A small protein surface that mixes exposed hydrocarbon with polar groups poses a double problem: a binder must cover the former closely while providing hydrogen-bond partners for the latter. The site considered here, a helix with its neighbouring strand and loops, belongs to a ubiquitin-like domain-containing protein from Sphaeropleales. All structures are computed, and every binding outcome is judged from those models rather than measured.

Target sequence: MIQLRLRHPNGDIGPFEVVESLTISQVKEVTFSQWPTEGPLSKENPTSASELRILCAGKFLENGKQLKDYRKEMGDPDAGAVVTMHVLVRPAAAGKAAAKDADDAAKQKSGCGCVIC

Starting nanobody: EVQLVESGGGLVQAGGSLRLSCAASGRTSTILYIGWFRQAPGKERTFVARIMWRRDVTYYADSVKGRFTISRDNAKNTVYLQMNSLKPEDTAIYYCAAQLPSNPGDEYAYWGQGTQVTVSS

Here is the predicted structure of the unmutated complex.
Amino acid sequence: MIQLRLRHPNGDIGPFEVVESLTISQVKEVTFSQWPTEGPLSKENPTSASELRILCAGKFLENGKQLKDYRKEMGDPDAGAVVTMHVLVRPAAAGKAAAKDADDAAKQKSGCGCVIC
Amino acid sequence: EVQLVESGGGLVQAGGSLRLSCAASGRTSTILYIGWFRQAPGKERTFVARIMWRRDVTYYADSVKGRFTISRDNAKNTVYLQMNSLKPEDTAIYYCAAQLPSNPGDEYAYWGQGTQVTVSS
């Protein structure tokens, strides 16, 4: 078990207790579920969990992977440690002709610019 | 920490409708999903539907898509399963369950006692 904190430019979400066997898709679901309805973060309200992108140590995390697959990026945390990652909401209109929600799908479709890992 | 109580089960004719309720109490703010599961006699418990506690995100088993609708009323801390076009194969004990962010994958930590649904032909 670790404590996960998601940092956004407009504020933090969490920390919340998670098991390391969660997939990144599930982490996005938890983060989306806990997204504030008021305050600065509510101005960036995602419409689905798939609009979220999670970064740790400068690396976009892949939906199909588990948190435990990124222990090196998390700094090999002890049980109960607070791990801080970054979260972004994918802008609906930001430079993509076909806005897709999956990081792996976006990586496969986009061969130029910022590719999601 | 989370308590769940199902209600609304009963006997109904094929083609009929029933609405199940799942009342949640305790530390309900920690819930990620409320799910409905069912267990027919002599069979394993199977997933029916789930709804995110704080968002309008729903998932359905293929066998119930288009017939069942899951919904919630957070003011009443209650999740509903509207079951339409019922078939004899829908006969089962129906359970509601709560999944927290600390639960892996498809695991649910808190379970109700179940409510019997019997669909006669």
């Amino acid at each position: 078990m670790i404590q996960l904190r998601l940092r956004h430019p407009n504020g933090d979400i969490g920390p919340f207790e998670v098991v390391e066997s969660l997939t990144i898709s599930q982490v996005k679901e938890v983060t989306f579920s806990q997204w504030p309805t008021e305050g600065p973060l509510s101005k960036e309200n995602p419409t689905s969990a798939s609009e979220l992108r999670i970064l740790c140590a400068g690396k976009f995390l892949e939906n199909g992977k588990q948190l435990k697959d990124y222990r090196k990026e998390m700094g090999d945390p002890d049980a109960g440690a607070v791990v801080t990652m970054h979260v972004l909401v994918r802008p609906a209109a930001a430079g993509k002709a076909a806005a897709k929600d999956a990081d792996d799908a976006a990586k496969q479709k986009s061969g130029c610019g910022c590719v999601i890992c | 920490e989370v308590q769940l109580v199902e209600s609304g089960g009963g006997l109904v004719q094929a083609g009929g409708s029933l609405r199940l309720s799942c009342a949640a109490s305790g530390r309900t703010s920690t819930i990620l999903y409320i799910g409905w599961f069912r267990q027919a006699p002599g069979k394993e418990r199977t997933f029916v539907a789930r709804i995110m506690w704080r968002r309008d995100v729903t998932y359905y088993a293929d066998s119930v898509k288009g017939r069942f609708t899951i919904s919630r009323d957070n003011a009443k801390n209650t999740v509903y399963l509207q079951m339409n076009s019922l078939k004899p194969e829908d006969t089962a004990i129906y359970y509601c369950a709560a999944q927290l962010p600390s639960n892996p994958g498809d695991e649910y930590a808190y379970w109700g006692q179940g409510t019997q649904v019997t669909v006669s032909s």

Residues are numbered sequentially along each chain, without an antibody numbering scheme. Initially, binder Leu32 (CDR1) and Pro101 (CDR3) rest on target Val30, while Tyr33 (CDR1) engages target Glu29. In CDR2, Met52, Arg54 and Arg55 meet the target from Phe32 to Gln34, with Arg55 also reaching Asn45.

## Variant 1: Y33I, R54K, S102E and G105P

This variant shows greatly reduced predicted binding. Binder Tyr33 and Arg54 originally hydrogen-bond to target Glu29 and Gln34, Ser102 rests on target Met1, and Gly105 grazes target Gln26. No reliable complex emerges afterwards, and no single edit can be blamed.

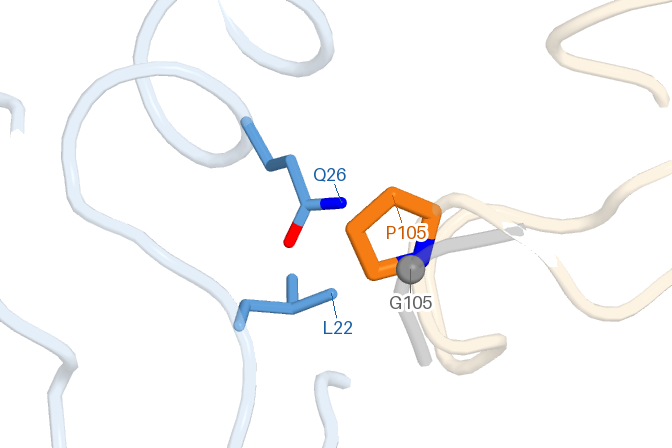
G105P, overlaid on the earlier pose near target Leu22 and Gln26, with the old side chain gray, the new orange and target residues blue. Throughout, dashed lines are the polar contacts of just the one model drawn; the discussion ignores those that don't recur across predictions.

## Variant 2: S29Y and P104A

Together, these edits boost predicted binding and are carried forward. Binder residue 29 (CDR1) still only brushes target Gln34, and residue 104 (CDR3) remains lightly against target Val19 and Ser21. However, binder Pro101 gains a backbone-to-backbone hydrogen bond with Val19, perhaps because removing the other proline relaxes the loop.

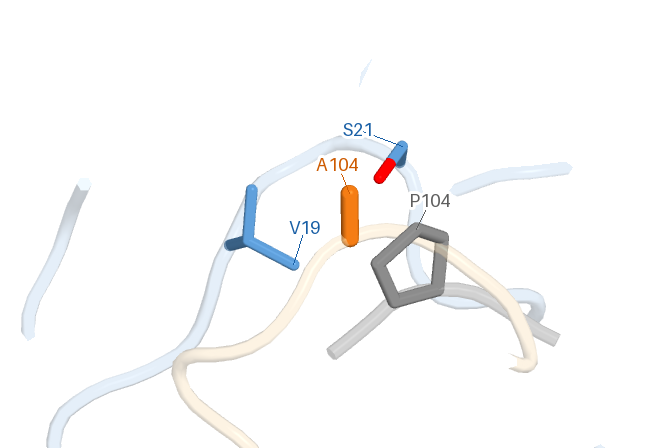
P104A near target Val19 and Ser21, with the old binder overlaid on the new pose.

## Variant 3: A104F

The likely result of A104F is a loss in predicted affinity. Alanine skims target Val19 and Ser21, whereas phenylalanine leaves the placement of the nanobody uncertain. An aromatic ring may be too bulky here.

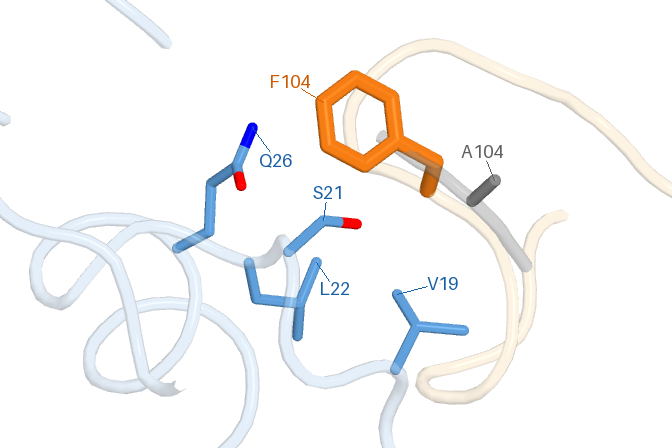
A104F with target Val19, Ser21, Leu22 and Gln26.

## Variant 4: Y108V

Modelling suggests that Y108V severely hinders recognition of the target. Binder Tyr108 (CDR3) has no persistent target contact, yet valine yields no dependable pose. Contacts do not explain this, although the tyrosine might support the loop's shape.

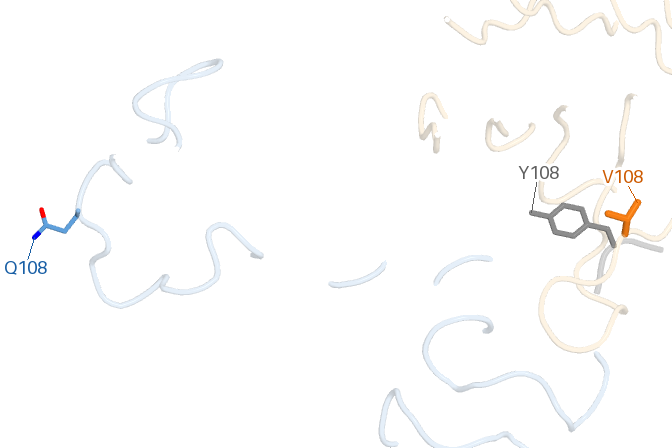
Y108V in the binder, with target Gln108.

## Variant 5: Y29S

The Y29S variant shows improved predicted binding and becomes the best design so far. The pose shifts, and glancing contact with target Gln34 becomes a hydrogen bond involving the backbone. Only P104A now separates this design from the start, so that edit accounts for the gain.

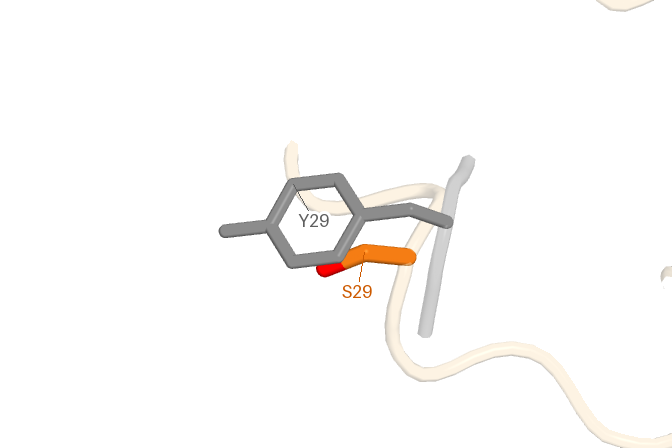
Y29S, with no target residue near enough to be drawn.

## Variant 6: Y108V with Ser29

In this background, Y108V sharply reduces predicted binding. Binder Tyr108 now packs against target Ile116, a contact valine does not maintain. Hydrogen bonds from binder Pro101 to target Val19 and binder Asp106 to target Gln26 also disappear. Both tests of this edit fit a role for tyrosine in organising CDR3.

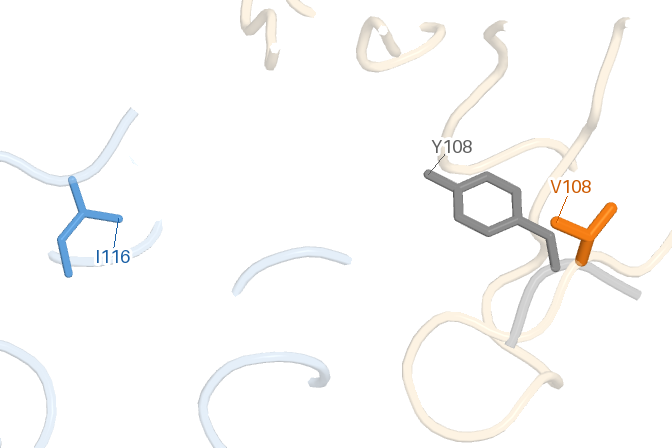
Y108V with target Ile116.

## Variant 7: R55N

R55N probably brings a large loss in computed affinity. Arginine lies against target Phe32 and hydrogen-bonds to its backbone and to target Asn45, while asparagine gives no trustworthy pose. Although polar, asparagine presumably lacks the necessary reach.

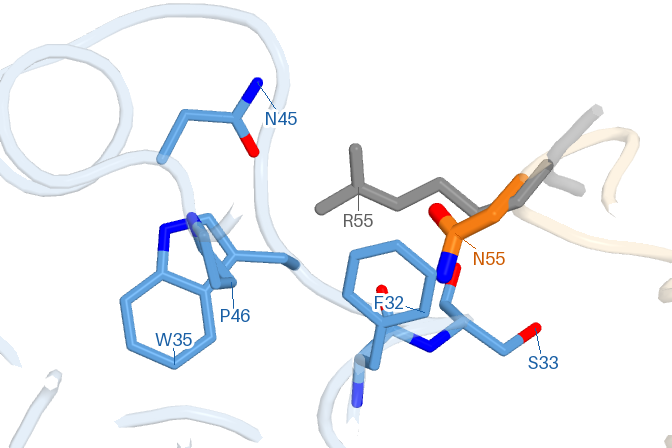
R55N overlaid on the earlier pose, near target Phe32, Ser33, Asn45 and Pro46.

## Variant 8: P101I

The model suggests that P101I enhances recognition, and the edit is retained. Proline packs against target Val30, but isoleucine covers Phe16 and Gln34 as well, plausibly burying more nonpolar surface. As the pose shifts, the backbone bond with target Val19 passes to binder Ser102, and binder Arg55 gains packing on target Ser33 and a bond to the Pro46 backbone. These gains apparently outweigh the lost bonds from binder Gly105 and Asp106 to target Gln26.

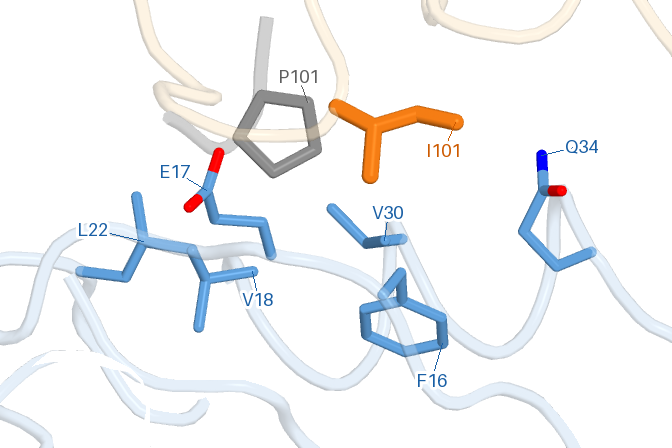
P101I among target Phe16, Val18, Val30 and Gln34.

## Variant 9: R55L

The R55L variant shows much weaker predicted binding. Leucine still packs against target Phe32, but loses arginine's contact with Ser33 and its hydrogen bonds to Asn45 and the Phe32 and Pro46 backbones. Nonpolar contact alone appears insufficient.

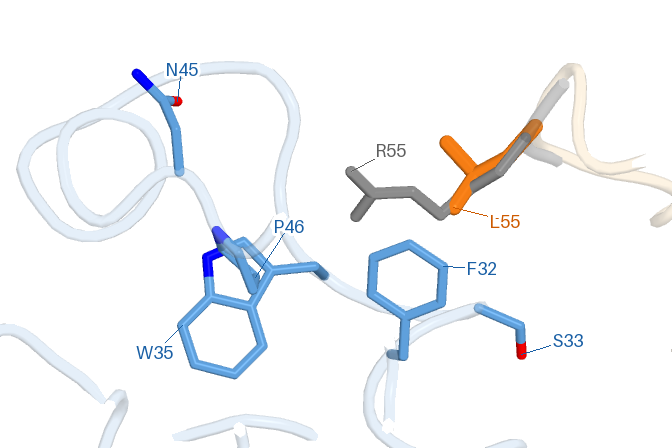
R55L with target Phe32, Ser33, Asn45 and Pro46.

## Variant 10: L32V

The effect of L32V is a steep fall in predicted binding. Binder Leu32 sits on target Val30, whereas valine merely grazes Ser33. Binder Ser102 and Asn103 also lose their contacts with target Val19. Valine seems too short to seat the nanobody against the helix.

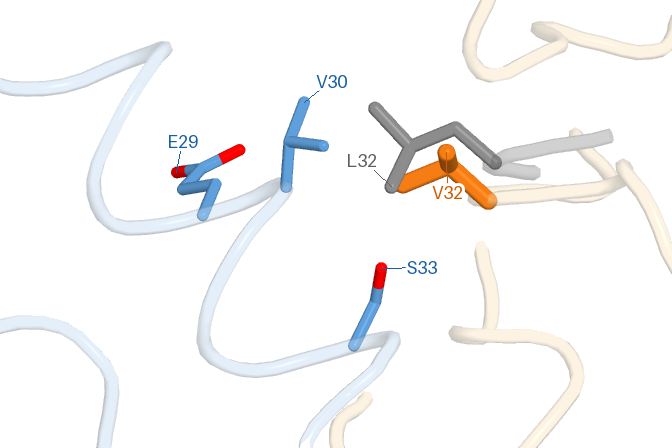
L32V with target Glu29, Val30 and Ser33.

## Variant 11: R55F and N103W

This pair probably causes a large loss in modelled affinity. The edits replace the hydrogen-bonding Arg55 and the Asn103 that rests on target Val19, and no credible pose results. Losing arginine fits the earlier results, but tryptophan's contribution cannot be separated.

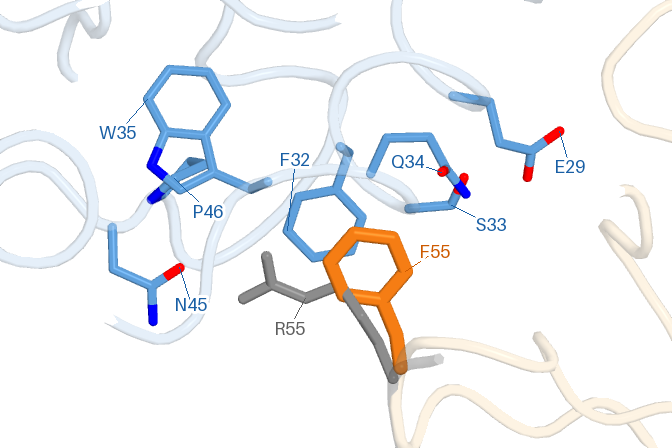
R55F overlaid on the earlier pose, near target Phe32, Asn45 and Pro46.

## Variant 12: Y33H, R54S, V57F and I101V

Modelling suggests that these edits strongly hinder recognition. In a shifted pose, binder His33 loses tyrosine's hydrogen bond and close packing with target Glu29, while Val101 keeps target Phe16 and Val30 but loses Gln34. Binder Ser54 bonds to the target Ser33 backbone, which arginine only skirted, and Phe57 (CDR2) packs against target Phe32 as valine did. The lost contacts are plausible causes, though none is isolated.

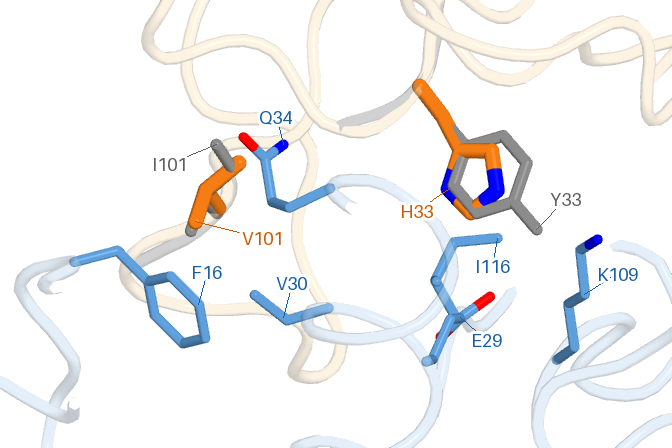
I101V and Y33H near target Phe16, Glu29, Val30 and Gln34, with the old binder overlaid on the new pose.

## Variant 13: R54G and A104P

This variant shows markedly reduced predicted binding. Binder residue 54 barely meets target Ser33 either way, and Pro104 packs against target Leu22, which alanine only brushes. The pose shifts, however, and binder Arg55 loses its packing on Ser33. A stiffer CDR3 would fit the earlier benefit of P104A, but glycine may also loosen CDR2.

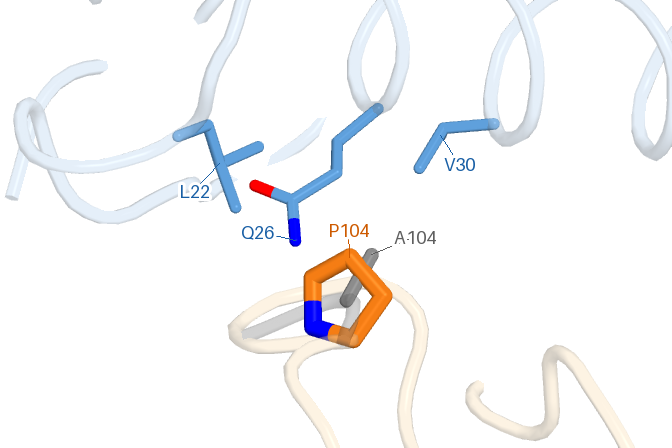
A104P with target Leu22, Gln26 and Val30.

## Variant 14: I101Y

I101Y greatly weakens predicted binding. Tyrosine keeps target Val30 but loses Phe16 and Gln34. Binder Gly105 regains its bond to target Gln26, while Ser102 and Asn103 lose their hold on target Val19. The ring probably fits poorly and displaces the loop.

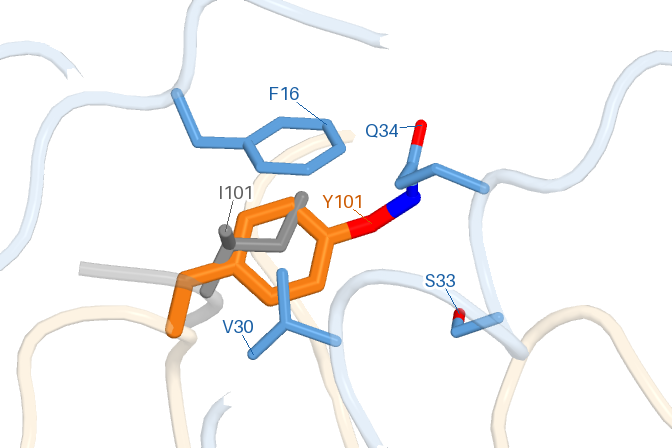
I101Y with target Phe16, Val30, Ser33 and Gln34.

## Variant 15: R50K, Q99L, I101L and E107D

These edits probably bring a gain in predicted affinity, and all are kept. Binder Leu101 packs against target Val30 and Gln34 but gives up Phe16. Binder positions 50 (CDR2), 99 and 107 (CDR3) make no lasting target contact before or after. The contacts therefore do not explain the gain, and no edit can be credited alone.

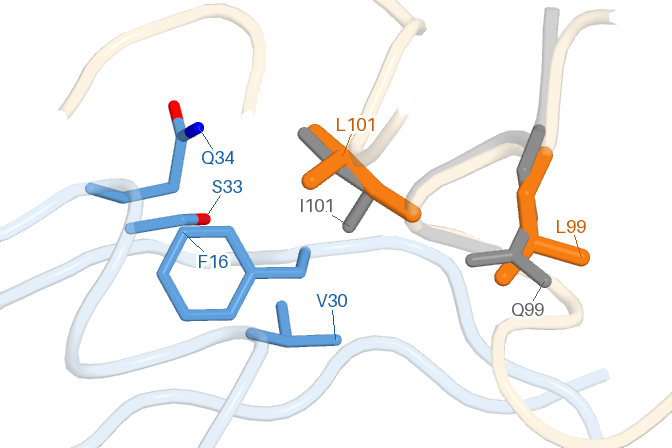
I101L and Q99L, with target Phe16, Val30, Ser33 and Gln34.

## Variant 16: M52N

The model suggests that M52N severely hinders recognition. Methionine lies across target Phe32 and Ser33, whereas asparagine gives no well-defined complex. A short polar amide is probably a poor substitute for a flexible nonpolar chain beside an aromatic ring.

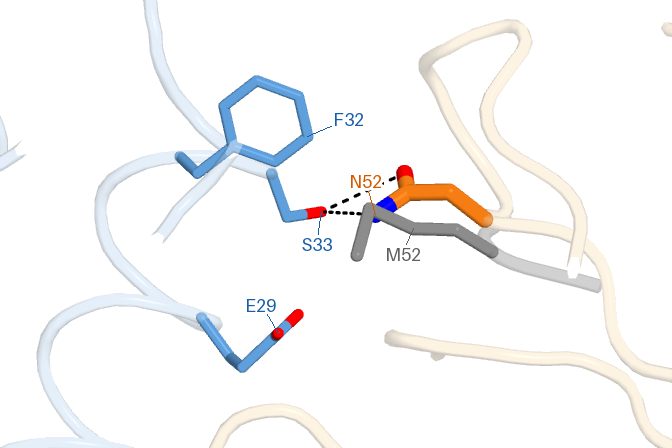
M52N with target Glu29, Phe32 and Ser33.

## What the site requires

The best design overall is variant 15, which differs from the start by R50K, Q99L, P101L, P104A and E107D. Its predicted binding is far better than the original's, and its interface is modelled with confidence.

Final nanobody: EVQLVESGGGLVQAGGSLRLSCAASGRTSTILYIGWFRQAPGKERTFVAKIMWRRDVTYYADSVKGRFTISRDNAKNTVYLQMNSLKPEDTAIYYCAALLLSNAGDDYAYWGQGTQVTVSS

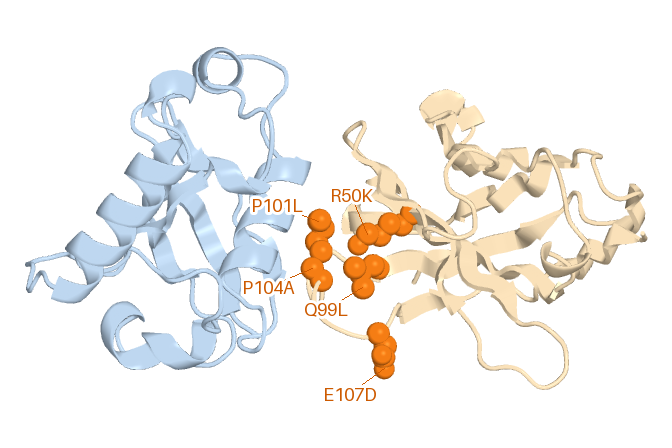
The final complex, with the target pale blue, the binder pale orange and side chains differing from the start as orange spheres.

The predictions favour aliphatic cover for target Val30, supplied by leucine at binder position 32 and isoleucine or leucine at 101. Around target Phe32 they favour methionine at 52 and arginine at 55, which combines packing with hydrogen bonds to Asn45 and the target backbone. Alanine is preferred at 104, in a loop whose Ser102 backbone pairs with target Val19, and tyrosine is preferred to valine at 108. Binder Tyr33, Arg54, Val57 and Asn103 also contribute contacts, to target Glu29, Ser33, Phe32 and Val19 respectively, although none is tested alone. The models argue against shortening the side chains at 32, 52 or 55, placing aromatic rings at 101 or 104, and assuming that a residue without target contacts is free to change.